# Swaps in an antibody Fv against a Bacteroidota thioesterase domain-containing protein

The target is a thioesterase domain-containing protein from Bacteroidota: MKNHFKKLEEMYLKANINSIVFDSSTILIKEGEAKISLNVSEKYFHALGAIHGCVYFKLLDDAAYFSVSSIVKDYFILTTSFQINILKPVKRGQIHAIGKVKFSSKNLFTAQSSLFNEQGVEVAFGTGNFVLSKSELTKNIGY

Starting Fv, with VH and VL each numbered sequentially: VH: QVQLQQPGAEVVKPGASVRLSCKASGYIFTYYEINWVKQRPGQGLEWIGNIVPKYGTTNHNEKFKSKATLTADTSSSTAYMQLSSLTSDDSAVYYCARGLGLYDFLGYWGQGTTLTVSS VL: DVQMTQSPASLSVSVGETVTITCRASENLLKNLAWYQQKQGKSPQLLVYAISRLAAGVPSRFSGSGSGTQYSLKINSLQSEDFGSYYCQHATADSVTFGSGTKLEIK

All structures here, and all verdicts on whether binding rises, falls or holds steady, are computed rather than measured.

## VH Y32→D + VL E27→R

Is VH Y32→D + VL E27→R bad news for binding?

Prediction: Yes, binding suffers greatly, and the starting design remains the incumbent, the best so far. VH Y32, in CDR-H1, lies against target Q119 and G120 and hydrogen-bonds to the backbone of E118 and G120. VL E27, in CDR-L1, forms a salt bridge with target K6.

The variant cannot be placed reliably on the target, so its contacts are unknown. Aspartate lacks tyrosine's reach and ring, while arginine would bring a positive charge to a lysine. Either could be responsible.

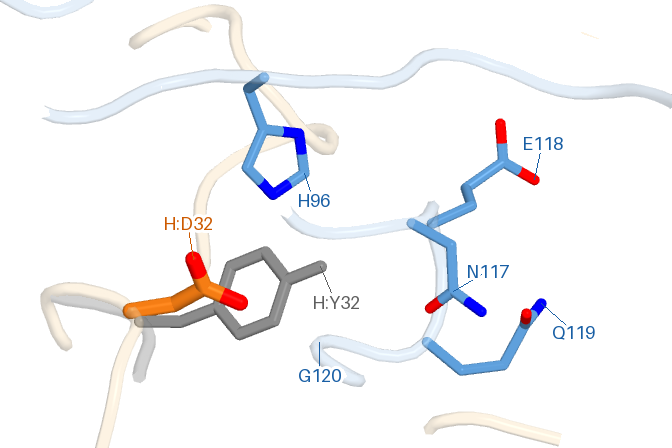
VH Y32→D, with the variant laid onto the earlier pose, near target H96 and N117 to G120; the old side chain is gray, the new one orange and target residues blue. Only one of the repeated predictions is pictured each time, with dashes for its possible hydrogen bonds; the text follows the consensus of the predictions, so the two can differ.

## VH I28→M + VL L30→I

Does the VH I28→M + VL L30→I variant still hold onto the target as well as before?

Prediction: No, it holds on far less well, and the incumbent stays. VH I28, in CDR-H1, rests on target V121. VL L30, in CDR-L1, nestles against the helical target residues K6, E9, E10 and L13.

No dependable pose emerges for this variant. Both swaps keep hydrophobic character but alter shape: methionine is longer and more flexible, and isoleucine branches closer to the backbone than leucine. Shape may therefore matter, though neither swap can be singled out.

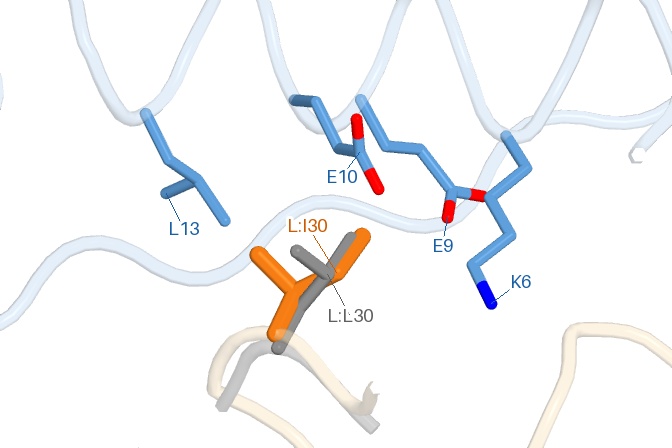
VL L30→I beside target K6, E9, E10 and L13.

## VH I28→V + VH Y31→T

Is it true that VH I28→V + VH Y31→T would leave binding unaffected?

Prediction: No, binding would rise sharply, and this variant becomes the incumbent. Beforehand, VH I28 packs against target V121 and VH Y31 against target F116. The new residues keep those partners, and both also reach target G120. VH V28 adds a backbone-to-backbone hydrogen bond with target Q119, and VH T31 hydrogen-bonds to the G120 backbone.

Smaller side chains plausibly let CDR-H1 settle closer to this target loop, but the credit belongs to the pair. The gain comes even though VH Y103 loses its hydrogen bond to the target T26 backbone and its packing against T26 and S37.

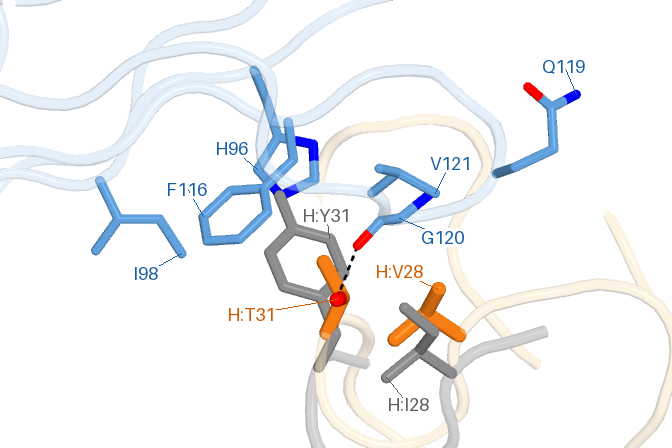
VH I28→V + VH Y31→T with target H96, I98, F116 and Q119 to V121.

## VH L102→M

What does VH L102→M do to affinity for the target?

Prediction: It leaves affinity about the same, so the incumbent keeps leucine. In the incumbent, this CDR-H3 residue leans on target K35. Methionine retains that contact and extends to H96, I98 and F116 on the target's strands. Its flexibility may offset the wider reach, or either hydrophobic side chain may simply be adequate here.

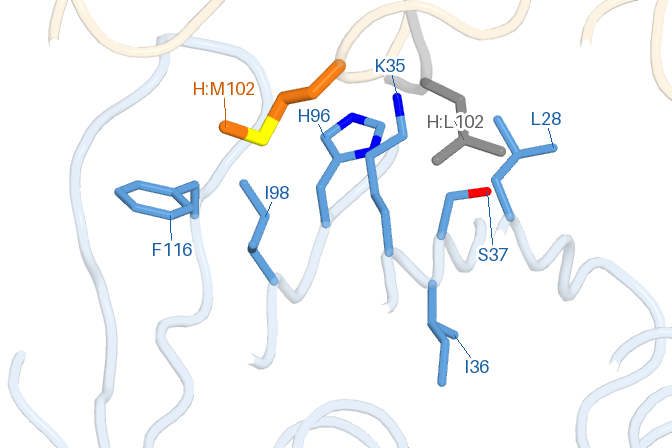
VH L102→M among target residues including K35, H96, I98 and F116.

## VH V28→T

Is VH V28→T bad news for binding?

Prediction: Yes, binding falls steeply, and valine stays. Threonine has nearly valine's shape, with a hydroxyl replacing a methyl. It keeps the backbone hydrogen bond to target Q119 and the packing against G120, and even adds a hydrogen bond to the Q119 backbone. However, it loses target V121. The likely lesson is that nonpolar contact with V121 is worth more than the extra polar bond.

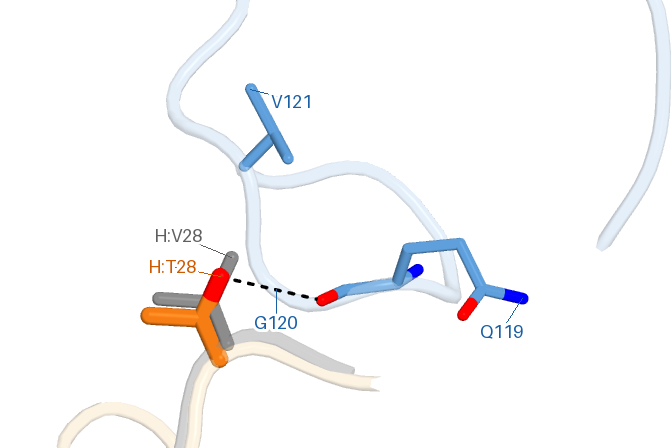
VH V28→T beside target Q119, G120 and V121.

## VL A50→V

Does the VL A50→V variant still hold onto the target as well as before?

Prediction: No, its hold is much weaker, and the incumbent is unchanged. VL A50, in CDR-L2, only grazes target T26. Valine brushes S24 and T26 without making firm contact, while VH T31 loses its packing against target G120. A larger, branched side chain may nudge the Fv out of position, although the local contacts do little to explain so large a drop.

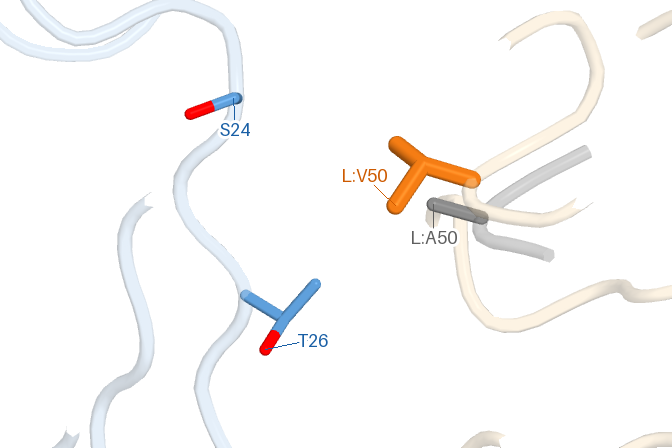
VL A50→V near target S24 and T26.

## VH Y103→F

Is it true that VH Y103→F would leave binding unaffected?

Prediction: No, binding would rise, and phenylalanine joins the incumbent. Before the swap, this CDR-H3 tyrosine packs only against target K35. Phenylalanine lies across the target strands at T26, I27, L28, K35, I36 and S37, and VL K31 gains contact with T26.

The swap removes just a hydroxyl. One reading is that a polar tip on a long, rigid ring fits poorly here, and that relieving this mismatch matters more than the added packing.

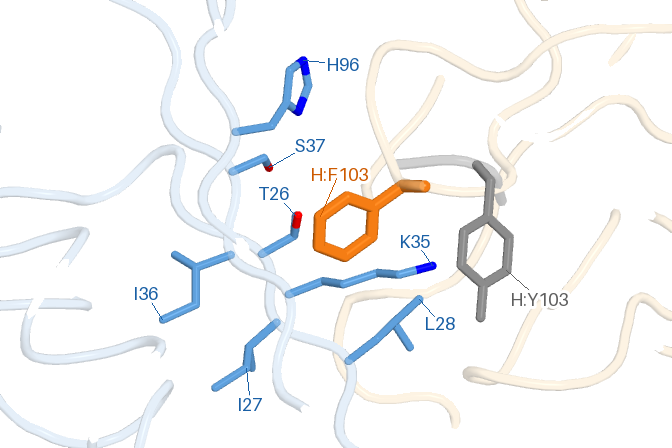
VH Y103→F with target T26 to L28, K35 to S37 and H96.

## VH Y27→G

What does VH Y27→G do to affinity for the target?

Prediction: It lowers affinity, so tyrosine is retained. VH Y27, in CDR-H1, rests against target Q119, which glycine scarcely reaches. Nearby, VH T31 loses both its packing and its hydrogen bond with target G120, while VH L102 picks up target A97. Trading a ring for flexible glycine probably costs direct contact and loosens CDR-H1 as well.

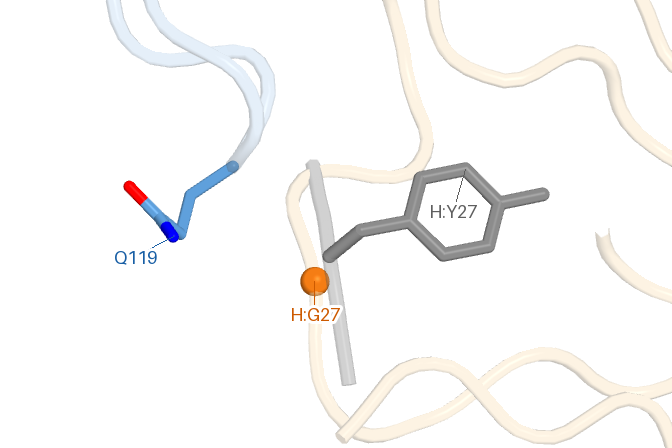
VH Y27→G next to target Q119.

## VL A91→I

Is VL A91→I bad news for binding?

Prediction: No, it is very good news: binding rises greatly, and this variant is the new incumbent. Alanine at this CDR-L3 position hardly reaches target L28, whereas isoleucine packs against it. VL A93 also gains contact with L28, and the VH L100 backbone forms a hydrogen bond with target H96, though VH Y32 loses its bond to the target G120 backbone. The larger hydrophobic side chain appears to fill spare room beside a nonpolar target residue.

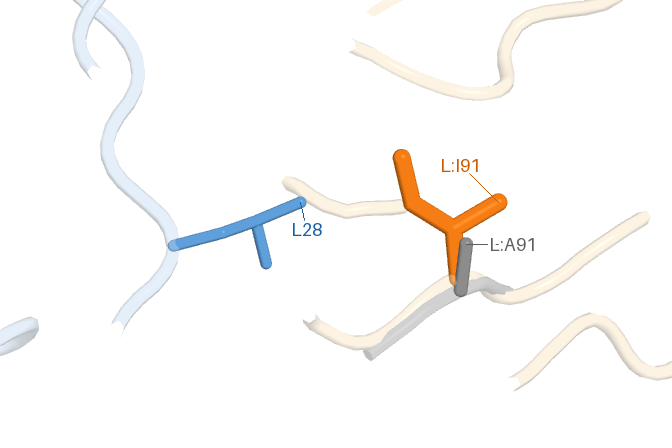
VL A91→I beside target L28.

## VL T92→A

Does the VL T92→A variant still hold onto the target as well as before?

Prediction: Yes, about as well, which leaves the incumbent in place. Threonine and alanine at this CDR-L3 position both merely skim target L28. Contact with L28 is lost by VL A93 and gained by VL N32, and VL Y49 adds a hydrogen bond to target Q94. The threonine side chain seems to contribute little.

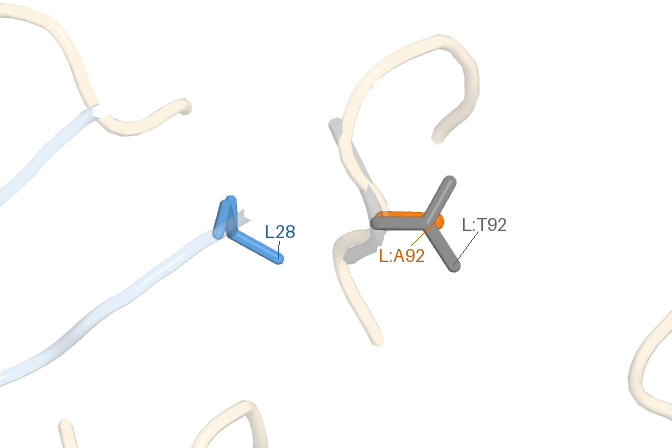
VL T92→A near target L28.

## VH V28→A + VH G101→P

Is it true that VH V28→A + VH G101→P would leave binding unaffected?

Prediction: No, binding would drop, and neither swap is kept. Alanine makes no stable target contact, giving up valine's hold on target Q119, G120 and V121. In CDR-H3, proline packs against target H96, which glycine only grazes, but the neighbouring VH L100 loses its backbone hydrogen bond to H96.

VH Y27 also leaves target Q119, and VH Y32 trades its bond to the target N117 backbone for bonds to the backbone of E118, Q119 and G120. Lost nonpolar contact, a stiffened CDR-H3 or both could account for the decline.

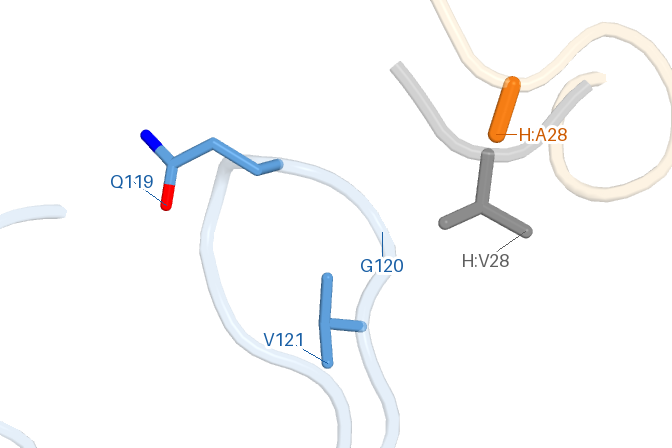
VH V28→A beside target Q119, G120 and V121.

## VH F103→S

What does VH F103→S do to affinity for the target?

Prediction: It leaves affinity essentially unchanged, and the incumbent keeps phenylalanine. Serine gives up the ring's broad contact with target T26 to L28 and K35 to S37, retaining only a light touch on L28. VH L100 loses its bond to target H96, while VH L102 gains target A97 and VL Y49 bonds to target Q94.

The contacts do not readily explain this tolerance. With VL I91 present, the ring is apparently dispensable, which fits the idea that tyrosine's particular shape and polarity were the earlier problem.

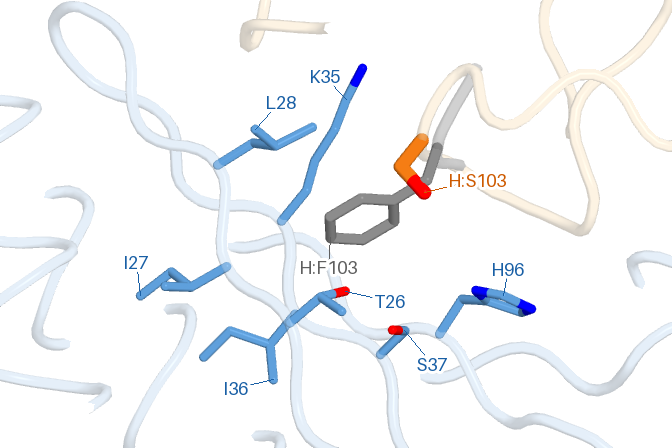
VH F103→S with target T26 to L28, K35 to S37 and H96.

## VL Y49→H

Is VL Y49→H bad news for binding?

Prediction: Yes, binding suffers badly, and tyrosine stays. This framework residue hydrogen-bonds to target N39, whereas the shorter histidine makes only glancing contact with N39 and Q94. Across the interface, VH V28 loses target V121 and VH T31 loses target G120. VH Y32 gains packing against target H96 and bonds to the E118 and G120 backbone. Tyrosine's reach to N39 may help set the orientation of the whole Fv.

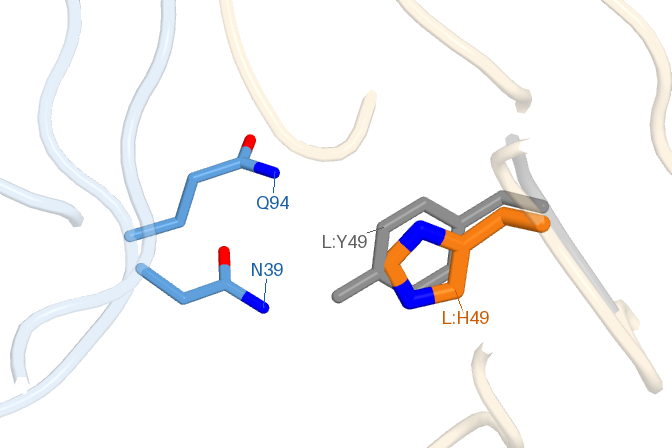
VL Y49→H near target N39 and Q94.

## VL A50→M

Does the VL A50→M variant still hold onto the target as well as before?

Prediction: No, it holds on less well, so alanine remains. Methionine packs against target T26, which alanine scarcely touches, but VH L100 loses its backbone hydrogen bond to target H96. Since valine also fares poorly here, extra bulk seems to disturb the fit even when it adds a contact.

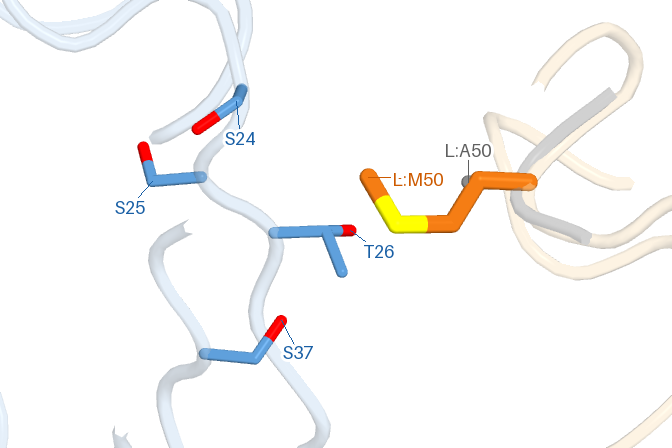
VL A50→M near target S24, S25, T26 and S37.

## The best design overall

The last incumbent carries VH I28→V + VH Y31→T + VH Y103→F + VL A91→I. It has a confidently modelled interface and is predicted to bind far better than the starting Fv.

Final sequence: VH: QVQLQQPGAEVVKPGASVRLSCKASGYVFTTYEINWVKQRPGQGLEWIGNIVPKYGTTNHNEKFKSKATLTADTSSSTAYMQLSSLTSDDSAVYYCARGLGLFDFLGYWGQGTTLTVSS VL: DVQMTQSPASLSVSVGETVTITCRASENLLKNLAWYQQKQGKSPQLLVYAISRLAAGVPSRFSGSGSGTQYSLKINSLQSEDFGSYYCQHITADSVTFGSGTKLEIK

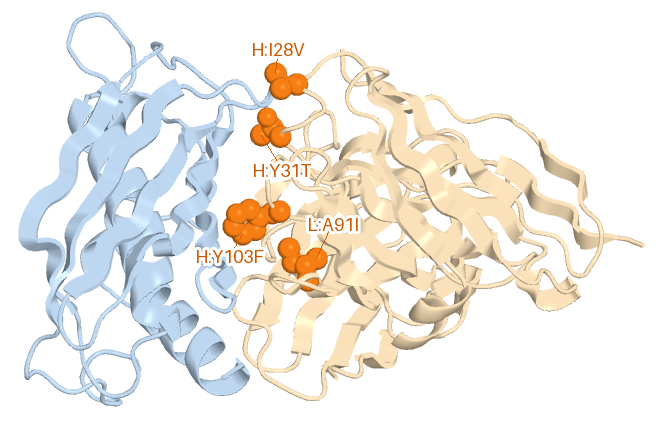
The whole final complex, with the target pale blue, the binder pale orange and side chains that differ from the start as orange spheres.

## What this target wants from a binder

Along target F116 to V121, the predictions favor a closely fitting CDR-H1: tyrosine at VH 27, and compact, nonpolar valine at VH 28 together with threonine at VH 31. On the target strands, they favor a sizeable hydrophobic residue at VL 91 against L28, and accept leucine or methionine at VH 102. At VH 103, phenylalanine beats tyrosine, yet serine does about as well once VL I91 is present. Tyrosine at VL 49 is preferred for reaching target N39, and small alanine at VL 50.

The model also retains salt bridges from VH E33 to target K35 and from VL E27 to target K6, along with VH Y32 on the target loop and VL L30 on the helix, though none is tested alone.

The predictions argue against threonine at VH 28, glycine at VH 27, histidine at VL 49 and added bulk at VL 50. They also disfavor, as pairs, VH Y32→D + VL E27→R, VH I28→M + VL L30→I and VH V28→A + VH G101→P. Above all, they favor side chains that fit without disturbing the rest of the interface, since extra contacts alone do not ensure stronger predicted binding.